# Reworking a Minibinder Against MreB, Change by Change

The target was the rod shape-determining protein MreB from Gammaproteobacteria, possibly a single domain of it.

Target sequence: MALQQTLYIRIYRNRITIQDVESQAISSVDTVSPFTTDRLLVGQFSTAVETLQKAIRQIHTGWRALLIRPIILIQPLEMIEGSLSEVEERIFKELAASAKANRIVVWTGPELSPQQVMEQTKNAR

Starting binder, an 84-residue minibinder and the first parent sequence: PSLEELFAPYMPTDPFARFMYRAAQRVGEEKGRRLAELLARLMESEKNPALAPQDKAILAEIYRLTGLSKEEFIDRLHEFIEQQ

Backbone model:
Amino acid sequence: MALQQTLYIRIYRNRITIQDVESQAISSVDTVSPFTTDRLLVGQFSTAVETLQKAIRQIHTGWRALLIRPIILIQPLEMIEGSLSEVEERIFKELAASAKANRIVVWTGPELSPQQVMEQTKNAR
Amino acid sequence: PSLEELFAPYMPTDPFARFMYRAAQRVGEEKGRRLAELLARLMESEKNPALAPQDKAILAEIYRLTGLSKEEFIDRLHEFIEQQ
């Protein structure tokens, strides 16, 4: 019933998964056209946006989806060396923004439980 | 029935309905009653997937009656929800 939505987005080589933390719905898309390049997990930005939009459409249904601006925690899981450069962080922020995020957290720590995602997104202002 | 009575069935459990009621109070009696009718149609659409093709048109009418663009309406809705 709530219009508040929290999405846990994980980025792998040429794959994006989304978990709606409140509903537990999960969507995963392996892209045919690669977005990962030799040097960057998200090298082909427009392809990554298309992949993300496809994953979102698999979990967003009904008229309420047309009105949602989710809170997004986005986590790259490959091709990081402990931290992200400012450019890399910006890429993940822009990717989350393409999903109309109201608030964005870029996470490079360990994978999170739903409870931990809620906790990490409460601290983002 | 009053505007409050028209919206009352939805408001206890639905922040969107509460937002719509505040909009109805602002836009005058005739437009407010129309907003209540459109809300009821959206609620029926949730129960009956066959009605989903009308949803975008219903929302467009809601935006028009409130005098807001789609983007403005959504912005105000989320501001309202964050303050609930």
């Amino acid at each position: 019933m709530a219009l508040q939505q929290t999405l846990y987005i994980r980025i792998y080589r040429n794959r994006i998964t989304i978990q709606d933390v409140e509903s537990q719905a999960i969507s995963s898309v392996d892209t045919v056209s690669p977005f990962t390049t030799d040097r960057l997990l998200v090298g082909q930005f427009s392809t990554a946006v298309e992949t993300l939009q496809k994953a979102i459409r698999q979990i967003h249904t009904g008229w309420r989806a047309l009105l949602i601006r989710p809170i997004i925690l986005i986590q790259p899981l490959e091709m990081i060396e402990g931290s992200l450069s400012e450019v890399e962080e910006r890429i993940f922020k822009e990717l989350a923004a393409s999903a109309k995020a109201n608030r964005i957290v870029v996470w490079t720590g360990p994978e999170l439980s739903p409870q931990q995602v809620m906790e990490q997104t409460k601290n983002a202002r | 029935p009053s505007l409050e009575e028209l919206f009352a069935p939805y408001m206890p459990t639905d922040p969107f309905a509460r937002f719509m009621y505040r909009a109805a109070q602002r836009v005058g009696e005739e437009k407010g009653r129309r907003l209540a009718e459109l809300l009821a149609r959206l609620m029926e659409s949730e129960k009956n997937p066959a009605l989903a093709p009308q949803d975008k048109a219903i929302l467009a009418e809601i935006y028009r009656l409130t005098g807001l663009s789609k983007e403005e309406f959504i912005d105000r809705l989320h501001e309202f929800i964050e303050q609930q």

Everything said here about structure or binding came from a model's prediction, not from an experiment.

## Step 1: p.Glu46Asp

The p.Glu46Asp variant of the binder was predicted to keep its affinity, roughly, so the parent sequence stayed as it was. Glu46, in the binder's helix 3, had packed against the target's Trp63 and Arg64 and formed a salt bridge with Arg64. Asp46 kept the salt bridge and the Trp63 packing and added a hydrogen bond to Trp63. Elsewhere, binder Met43 lost its packing on Trp63, and binder Glu82 its hydrogen bond to target Asn102. Aspartate carries the same negative charge on a shorter side chain, which probably explains why so little changed.

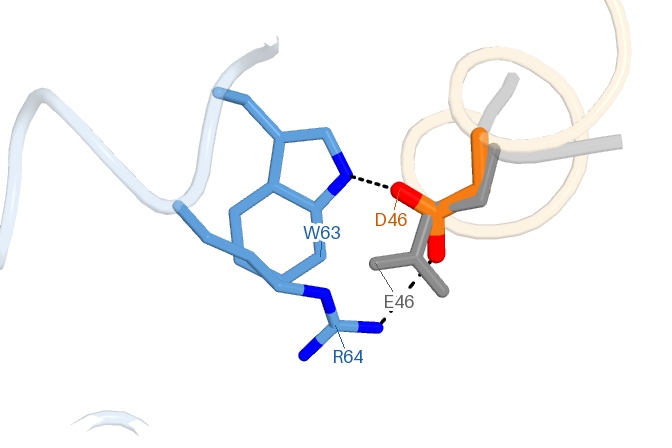
Close-up of p.Glu46Asp, with the old side chain in gray, the new one in orange, and the target's Trp63 and Arg64 in blue. Throughout, dashed lines are the polar contacts of just the one model drawn; the discussion ignores those that don't recur across predictions.

## Step 2: p.Phe16Ile

As a result of p.Phe16Ile, predicted affinity held at about the same level, and the parent sequence was not replaced. Phe16, in the binder's helix 2, had packed on the target's Leu3, Trp63 and Leu67. Ile16 still reached Leu3 and Trp63 but not Leu67, which binder Phe73 now covered. Isoleucine is also hydrophobic, so it likely suited this greasy surface nearly as well.

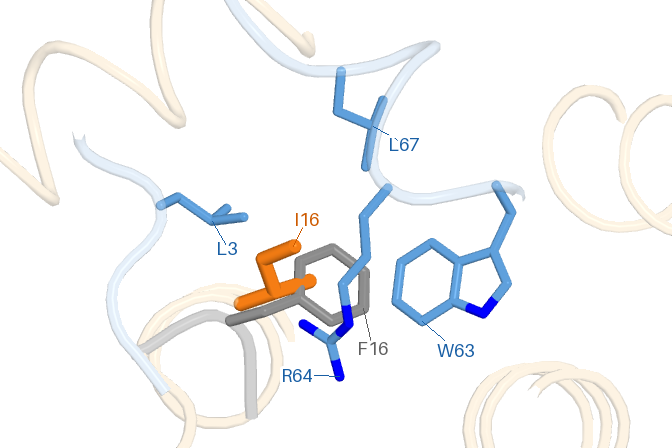
Close-up of p.Phe16Ile beside the target's Leu3, Trp63, Arg64 and Leu67.

## Step 3: p.Glu82Ser

The binder with p.Glu82Ser was expected to bind the target about as avidly as the parent sequence, which was kept. Glu82, in the binder's helix 5, had made a hydrogen bond to the target's Asn102. Ser82 made no lasting contact with the target. The lost bond had therefore probably contributed little.

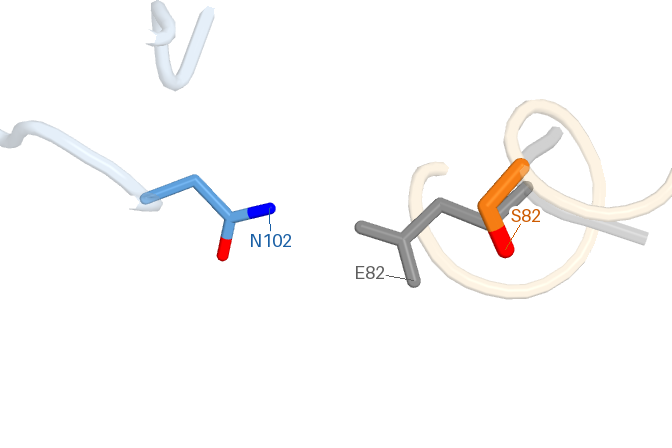
Close-up of p.Glu82Ser near the target's Asn102.

## Step 4: p.Leu42Arg and p.Leu59Pro

If the binder was edited by p.Leu42Arg and p.Leu59Pro together, the model expected it to bind the target far less strongly, so the parent sequence stood. Leu42, in helix 3, had packed on the target's Trp63 and bonded to it through the binder's own backbone. Leu59, in helix 4, had packed on the target's Leu66. The model could not place the edited binder reliably, so its new contacts are unknown. Arginine puts a charge where a greasy side chain had sat, and proline tends to disrupt helices; either could be to blame.

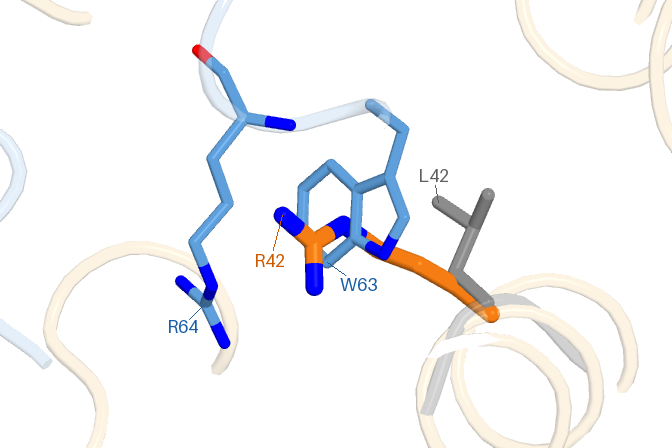
Close-up of p.Leu42Arg, with the variant laid onto the earlier design's pose, near the target's Trp63 and Arg64.

## Step 5: p.Leu42Phe and p.Glu82His

The variant of the binder with p.Leu42Phe and p.Glu82His was predicted to lose a great deal of affinity, and the parent sequence remained. Leu42 had the Trp63 contacts described in step 4, and Glu82 the hydrogen bond to target Asn102. Again no trustworthy pose emerged. Phenylalanine is hydrophobic like leucine but bulkier, so a poor fit at position 42 is one possible cause. The histidine was not tested alone, so its share is unknown.

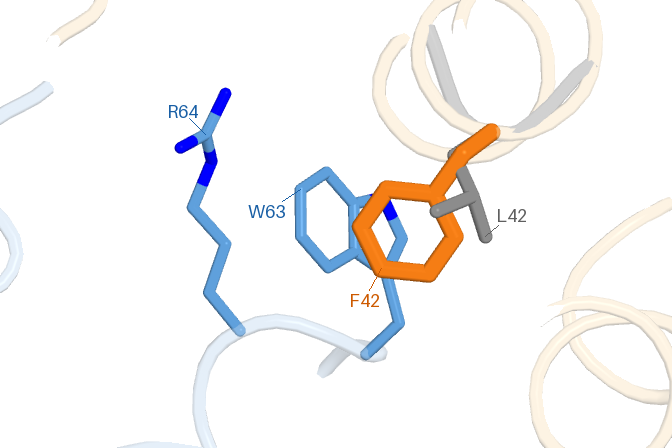
Close-up of p.Leu42Phe, with the variant laid onto the earlier design's pose, near the target's Trp63 and Arg64.

## Step 6: p.Asp14Met

As a result of p.Asp14Met, predicted affinity decreased sharply, and the parent sequence was retained. Asp14, in a loop of the binder, had formed a salt bridge with the target's Arg64. Met14 made only marginal contact with that arginine. Binder Glu46 also stopped packing on Arg64, Met43 left Trp63, and Glu82 lost Asn102, while Leu59 and Phe73 gained packing on target Leu67. Methionine has no charge to pair with arginine, which is the likeliest reason for the drop.

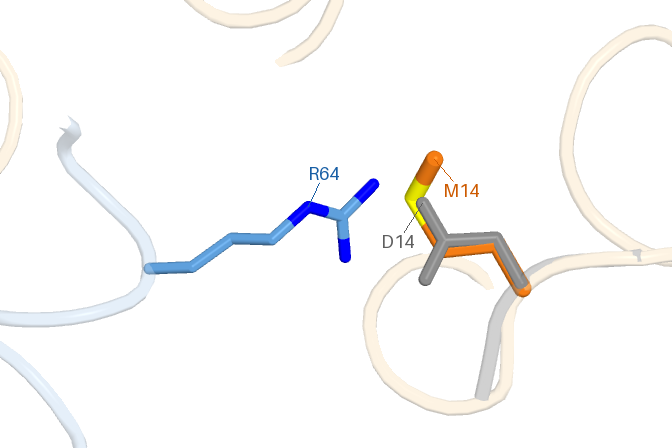
Close-up of p.Asp14Met, with the old binder laid onto the new pose, near the target's Arg64.

## Step 7: p.Leu77Ala

The binder with p.Leu77Ala was expected to bind the target about as avidly as the parent sequence, which carried on unchanged. Leu77, in helix 5, had packed on the target's Leu3 and Leu67. The much smaller Ala77 kept only a slight touch on Leu3, and neighboring binder His78 lost its hydrogen bond to the backbone of target Arg69. These losses would suggest weaker binding, so the contacts don't explain why the prediction held steady.

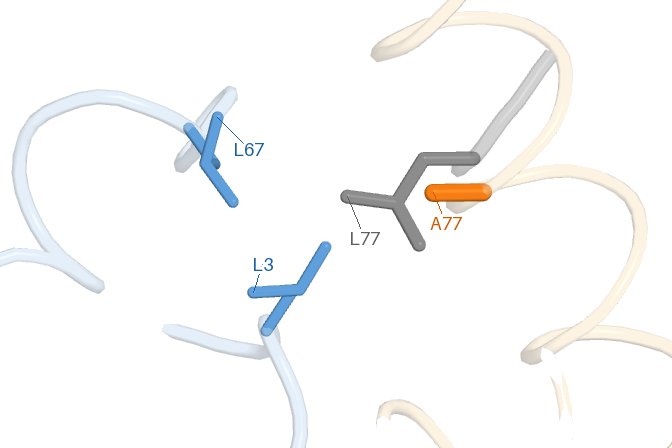
Close-up of p.Leu77Ala beside the target's Leu3 and Leu67.

## Step 8: p.His78Tyr

If the binder was edited by p.His78Tyr, the model expected it to bind the target more strongly, and this variant became the new parent sequence. His78, in helix 5, had used its side chain to hydrogen-bond to the backbone of the target's Leu67 and Arg69, and had packed on Ile68 and Arg69. Tyr78 bonded instead to the backbone of Leu3 and Arg69 and packed on those same two residues. The Glu82 bond to Asn102 disappeared. Tyrosine pairs a large aromatic ring with a polar hydroxyl, a combination that probably suited this mixed surface.

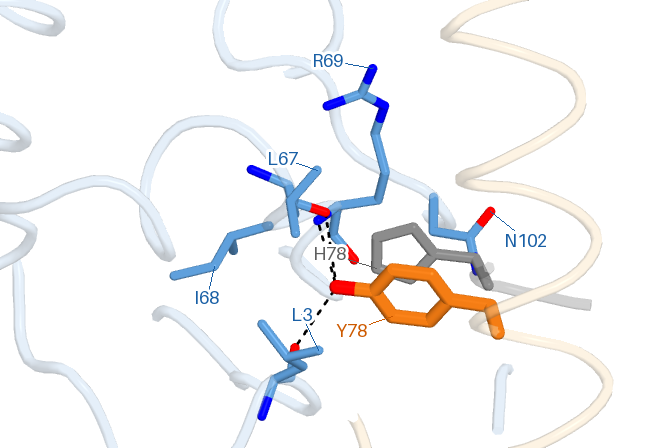
Close-up of p.His78Tyr among the target's Leu3, Leu67, Ile68, Arg69 and Asn102.

## Step 9: p.Leu42Val and p.Tyr78Phe

The variant of the binder with p.Leu42Val and p.Tyr78Phe was predicted to lose affinity, so the parent sequence kept Leu42 and Tyr78. Val42 preserved both the packing on target Trp63 and the bond from the binder's backbone. Phe78 packed on the target's Ile68 and Arg69 but lost Leu3 and both hydrogen bonds. Binder Glu46 gained a hydrogen bond to Trp63, while binder Lys70 came near the like-charged target Lys100. Phenylalanine lacks tyrosine's hydroxyl, a plausible cause, although the two changes were not separated.

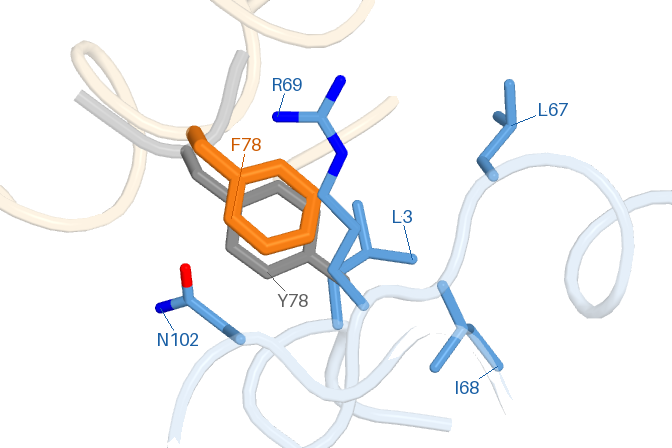
Close-up of p.Tyr78Phe among the target's Leu3, Leu67, Ile68, Arg69 and Asn102.

## Step 10: p.Phe16Tyr and p.Tyr78Trp

As a result of p.Phe16Tyr and p.Tyr78Trp, predicted affinity decreased, and the parent sequence stayed in use. Tyr16 packed on the target's Trp63 and Arg64, giving up Leu3 and Leu67. Trp78 packed on Gln4, Ile68 and Arg69 and bonded to the backbone of Leu67, in place of tyrosine's bonds to Leu3 and Arg69. Binder Leu77 also lost Leu3 and Ile81 lost Gln4, though Pro15 gained Leu3. The weakened hold on Leu3 may have mattered, but this pair cannot show which change was responsible.

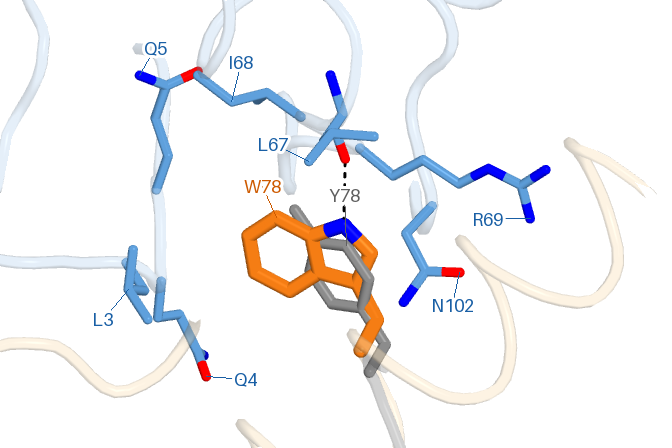
Close-up of p.Tyr78Trp among the target's Leu3, Gln4, Gln5, Leu67, Ile68, Arg69 and Asn102.

## Step 11: p.Pro1Ser and p.Lys47Glu

The binder with p.Pro1Ser and p.Lys47Glu was expected to bind the target more avidly than the parent sequence, and it took over that role. Pro1 lies in a loop at the start of the chain and Lys47 in helix 3. Neither had a steady contact with the target, and neither replacement made one. The only recorded gain was Tyr78 packing on target Ile68. The contacts don't account for the improvement, and it cannot be assigned to either change.

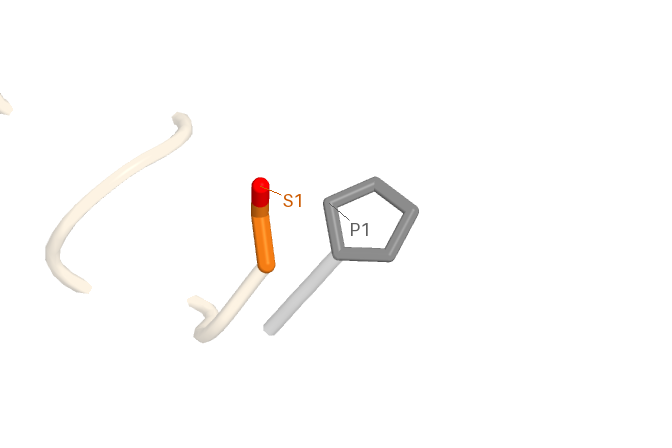
Close-up of p.Pro1Ser, with no target residue close enough to be drawn.

## Step 12: p.Glu46Asp and p.Glu71Asp

If the binder was edited by p.Glu46Asp and p.Glu71Asp, the model expected it to bind the target less strongly, so the parent sequence was left alone. Asp46 kept its packing on Trp63 and its salt bridge with target Arg64, and gained a hydrogen bond to Trp63. Glu71, in helix 5, had formed a salt bridge with the target's Arg69; Asp71 hardly reached it. Met43 lost Trp63, while binder Pro49 and Leu51 gained contacts around target Gly62 and Trp63. The lost salt bridge may have contributed, but the pair leaves this open.

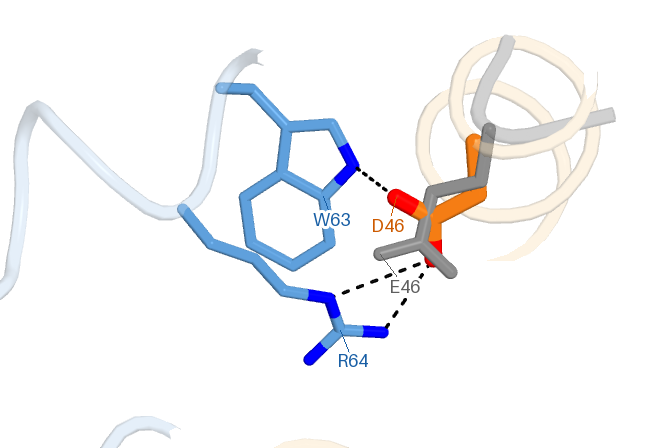
Close-up of p.Glu46Asp beside the target's Trp63 and Arg64.

## Step 13: p.Tyr78Trp

The p.Tyr78Trp variant of the binder was predicted to lose affinity, and the parent sequence kept its tyrosine. Here the change stood alone. Trp78 packed on the target's Leu3, Gln4, Ile68 and Arg69, one residue more than Tyr78 had. However, it exchanged hydrogen bonds to the backbone of Leu3 and Arg69 for a single one to Leu67. Glu82 regained Asn102, and Ile81 lost Gln4. The loss of tyrosine's polar contacts probably outweighed the extra packing.

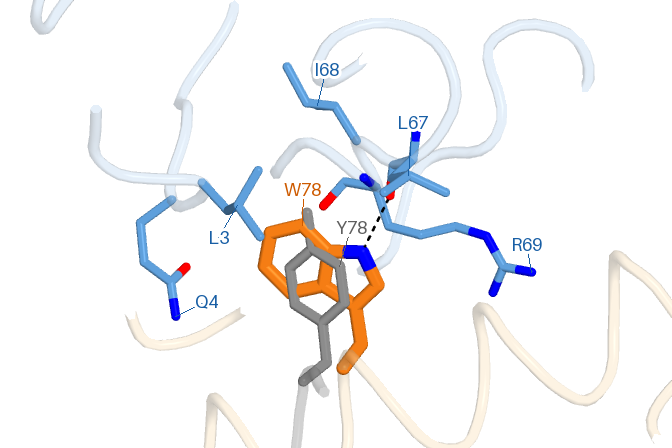
Close-up of p.Tyr78Trp among the target's Leu3, Gln4, Leu67, Ile68 and Arg69.

## Step 14: p.Glu71Asp

As a result of p.Glu71Asp, predicted affinity held at about the same level, and the parent sequence did not change. On its own, Asp71 kept the salt bridge with the target's Arg69 that Glu71 had made. The preserved negative charge likely explains the steady result. The drop in step 12 therefore cannot be put down to this change alone.

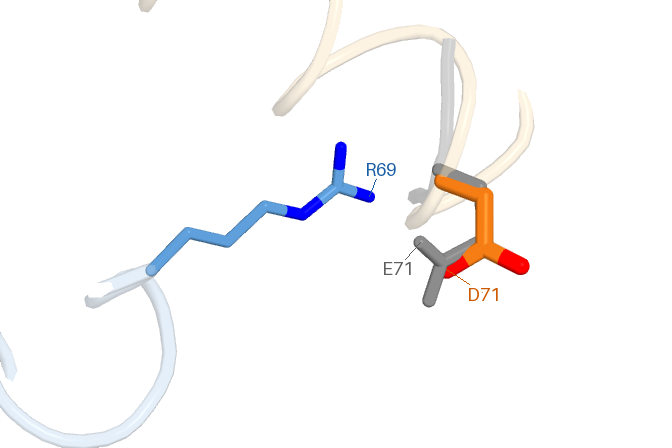
Close-up of p.Glu71Asp beside the target's Arg69.

## Step 15: p.Glu71Val and p.Tyr78Trp

The binder with p.Glu71Val and p.Tyr78Trp was expected to bind the target far less avidly than the parent sequence, which was kept. Val71 made only a glancing contact with target Arg69, and the salt bridge was gone. Trp78 again swapped its bonds to Leu3 and Arg69 for one to the backbone of Leu67, and Ile81 lost Gln4. Trp78 alone had cost less in step 13, so uncharged Val71 probably added to the harm.

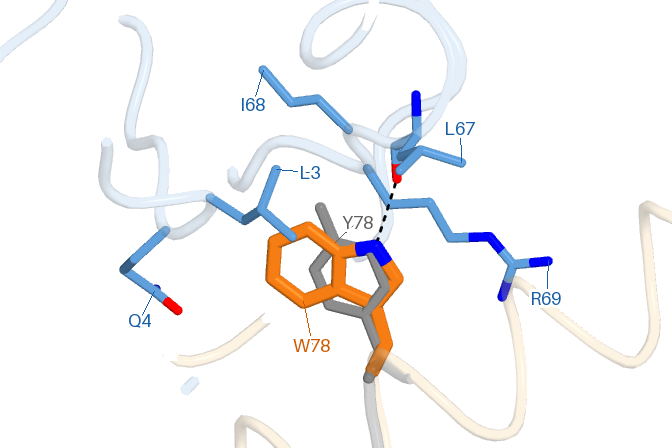
Close-up of p.Tyr78Trp among the target's Leu3, Gln4, Leu67, Ile68 and Arg69.

## Step 16: p.Ile58Thr and p.Ile81Leu

If the binder was edited by p.Ile58Thr and p.Ile81Leu, the model expected it to bind the target more strongly, and it became the parent sequence. Residue 58, in helix 4, had no steady target contact before or after. Leu81, in helix 5, kept the packing of Ile81 on the target's Leu3 and Gln4, and its backbone gained a hydrogen bond to Gln4. That bond may have helped, but the two changes were never tested apart.

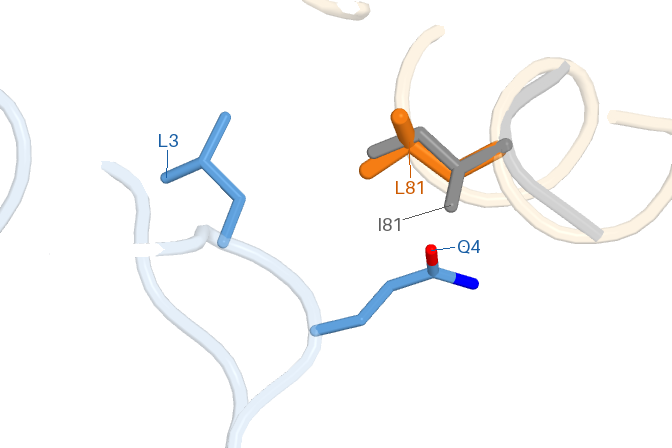
Close-up of p.Ile81Leu beside the target's Leu3 and Gln4.

## Step 17: p.Lys70Ile and p.Tyr78Trp

The variant of the binder with p.Lys70Ile and p.Tyr78Trp was predicted to lose a great deal of affinity, and the parent sequence stayed put. The side chain of Lys70, in helix 5, had hydrogen-bonded to the backbone of the target's Leu66; Ile70 had no steady contact. Trp78 made its usual exchange of bonds, and Glu46 gained packing on Arg64. The fall was larger than for Trp78 alone on the earlier parent, so the loss of lysine's polar group probably contributed.

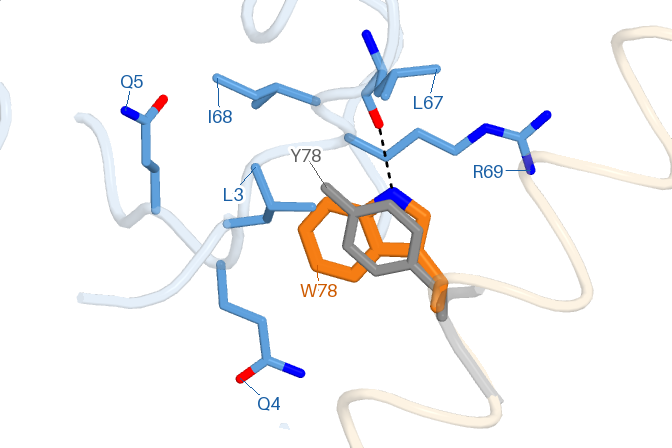
Close-up of p.Tyr78Trp among the target's Leu3, Gln4, Gln5, Leu67, Ile68 and Arg69.

## Step 18: p.Lys70Trp

As a result of p.Lys70Trp, predicted affinity decreased sharply, and the parent sequence was kept. Lys70 had held the backbone of target Leu66 through its side chain. With Trp70 the model found no dependable placement, so the new contacts cannot be read. Tryptophan is bulky and lacks lysine's positive charge, which may be why it fitted poorly here.

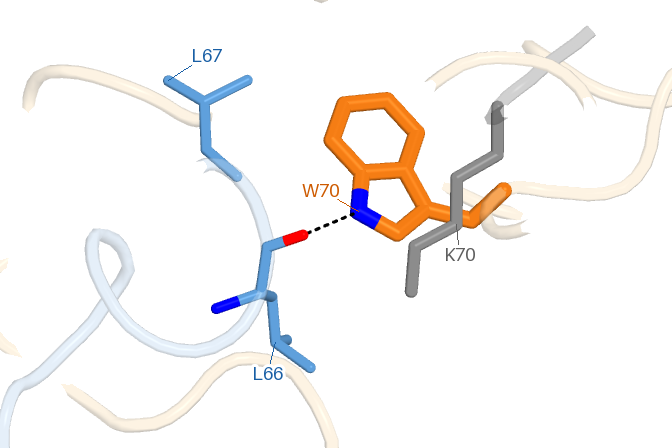
Close-up of p.Lys70Trp near the target's Leu66 and Leu67.

## The final design

The best design was the parent sequence set in step 16. It carried p.Pro1Ser, p.Lys47Glu, p.Ile58Thr, p.His78Tyr and p.Ile81Leu, and was predicted to bind far more strongly than the starting binder.

Final sequence: SSLEELFAPYMPTDPFARFMYRAAQRVGEEKGRRLAELLARLMESEENPALAPQDKATLAEIYRLTGLSKEEFIDRLYEFLEQQ

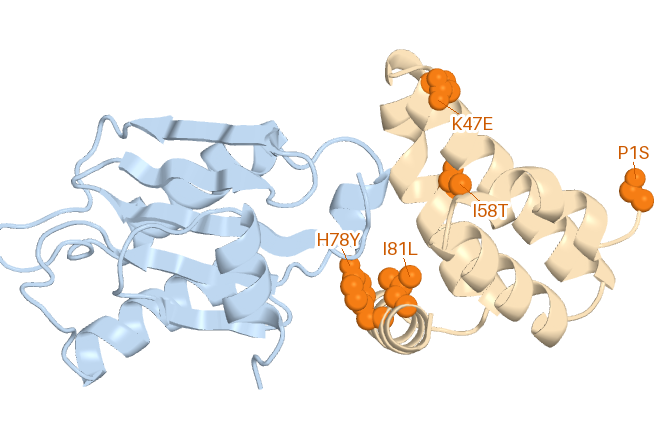
The whole final complex, with the target in pale blue, the binder in pale orange, and the side chains that differ from the start as orange spheres.

## What this target wants from a binder

The predictions favored a binder that combines greasy packing with well-placed charges. Against the target's Leu3, Trp63, Leu66 and Leu67, hydrophobic side chains at positions 16, 42, 43, 59, 77 and 81 carried much of the contact. Not all were equally sensitive: isoleucine at 16 and alanine at 77 were tolerated. Leucine remained the safest choice at 42, though every alternative there was tested alongside another change.

The target's arginines called for acids. Asp14 and Glu46 faced Arg64, and Glu71 faced Arg69. Removing the charge at 14 was costly, and losing it at 71 probably was too. Aspartate could replace glutamate at 46 or 71 singly, but the two together were predicted to be worse.

Position 78 favored tyrosine, which both packed and hydrogen-bonded. Histidine and tryptophan were each predicted to be weaker, and phenylalanine also did worse, though only in a pair. Position 70 favored lysine, and bulky or greasy replacements were best avoided. Position 82 was more forgiving, since serine was tolerated. Finally, helpful changes need not touch the target: those at 1 and 47 came with a predicted gain that the contacts left unexplained.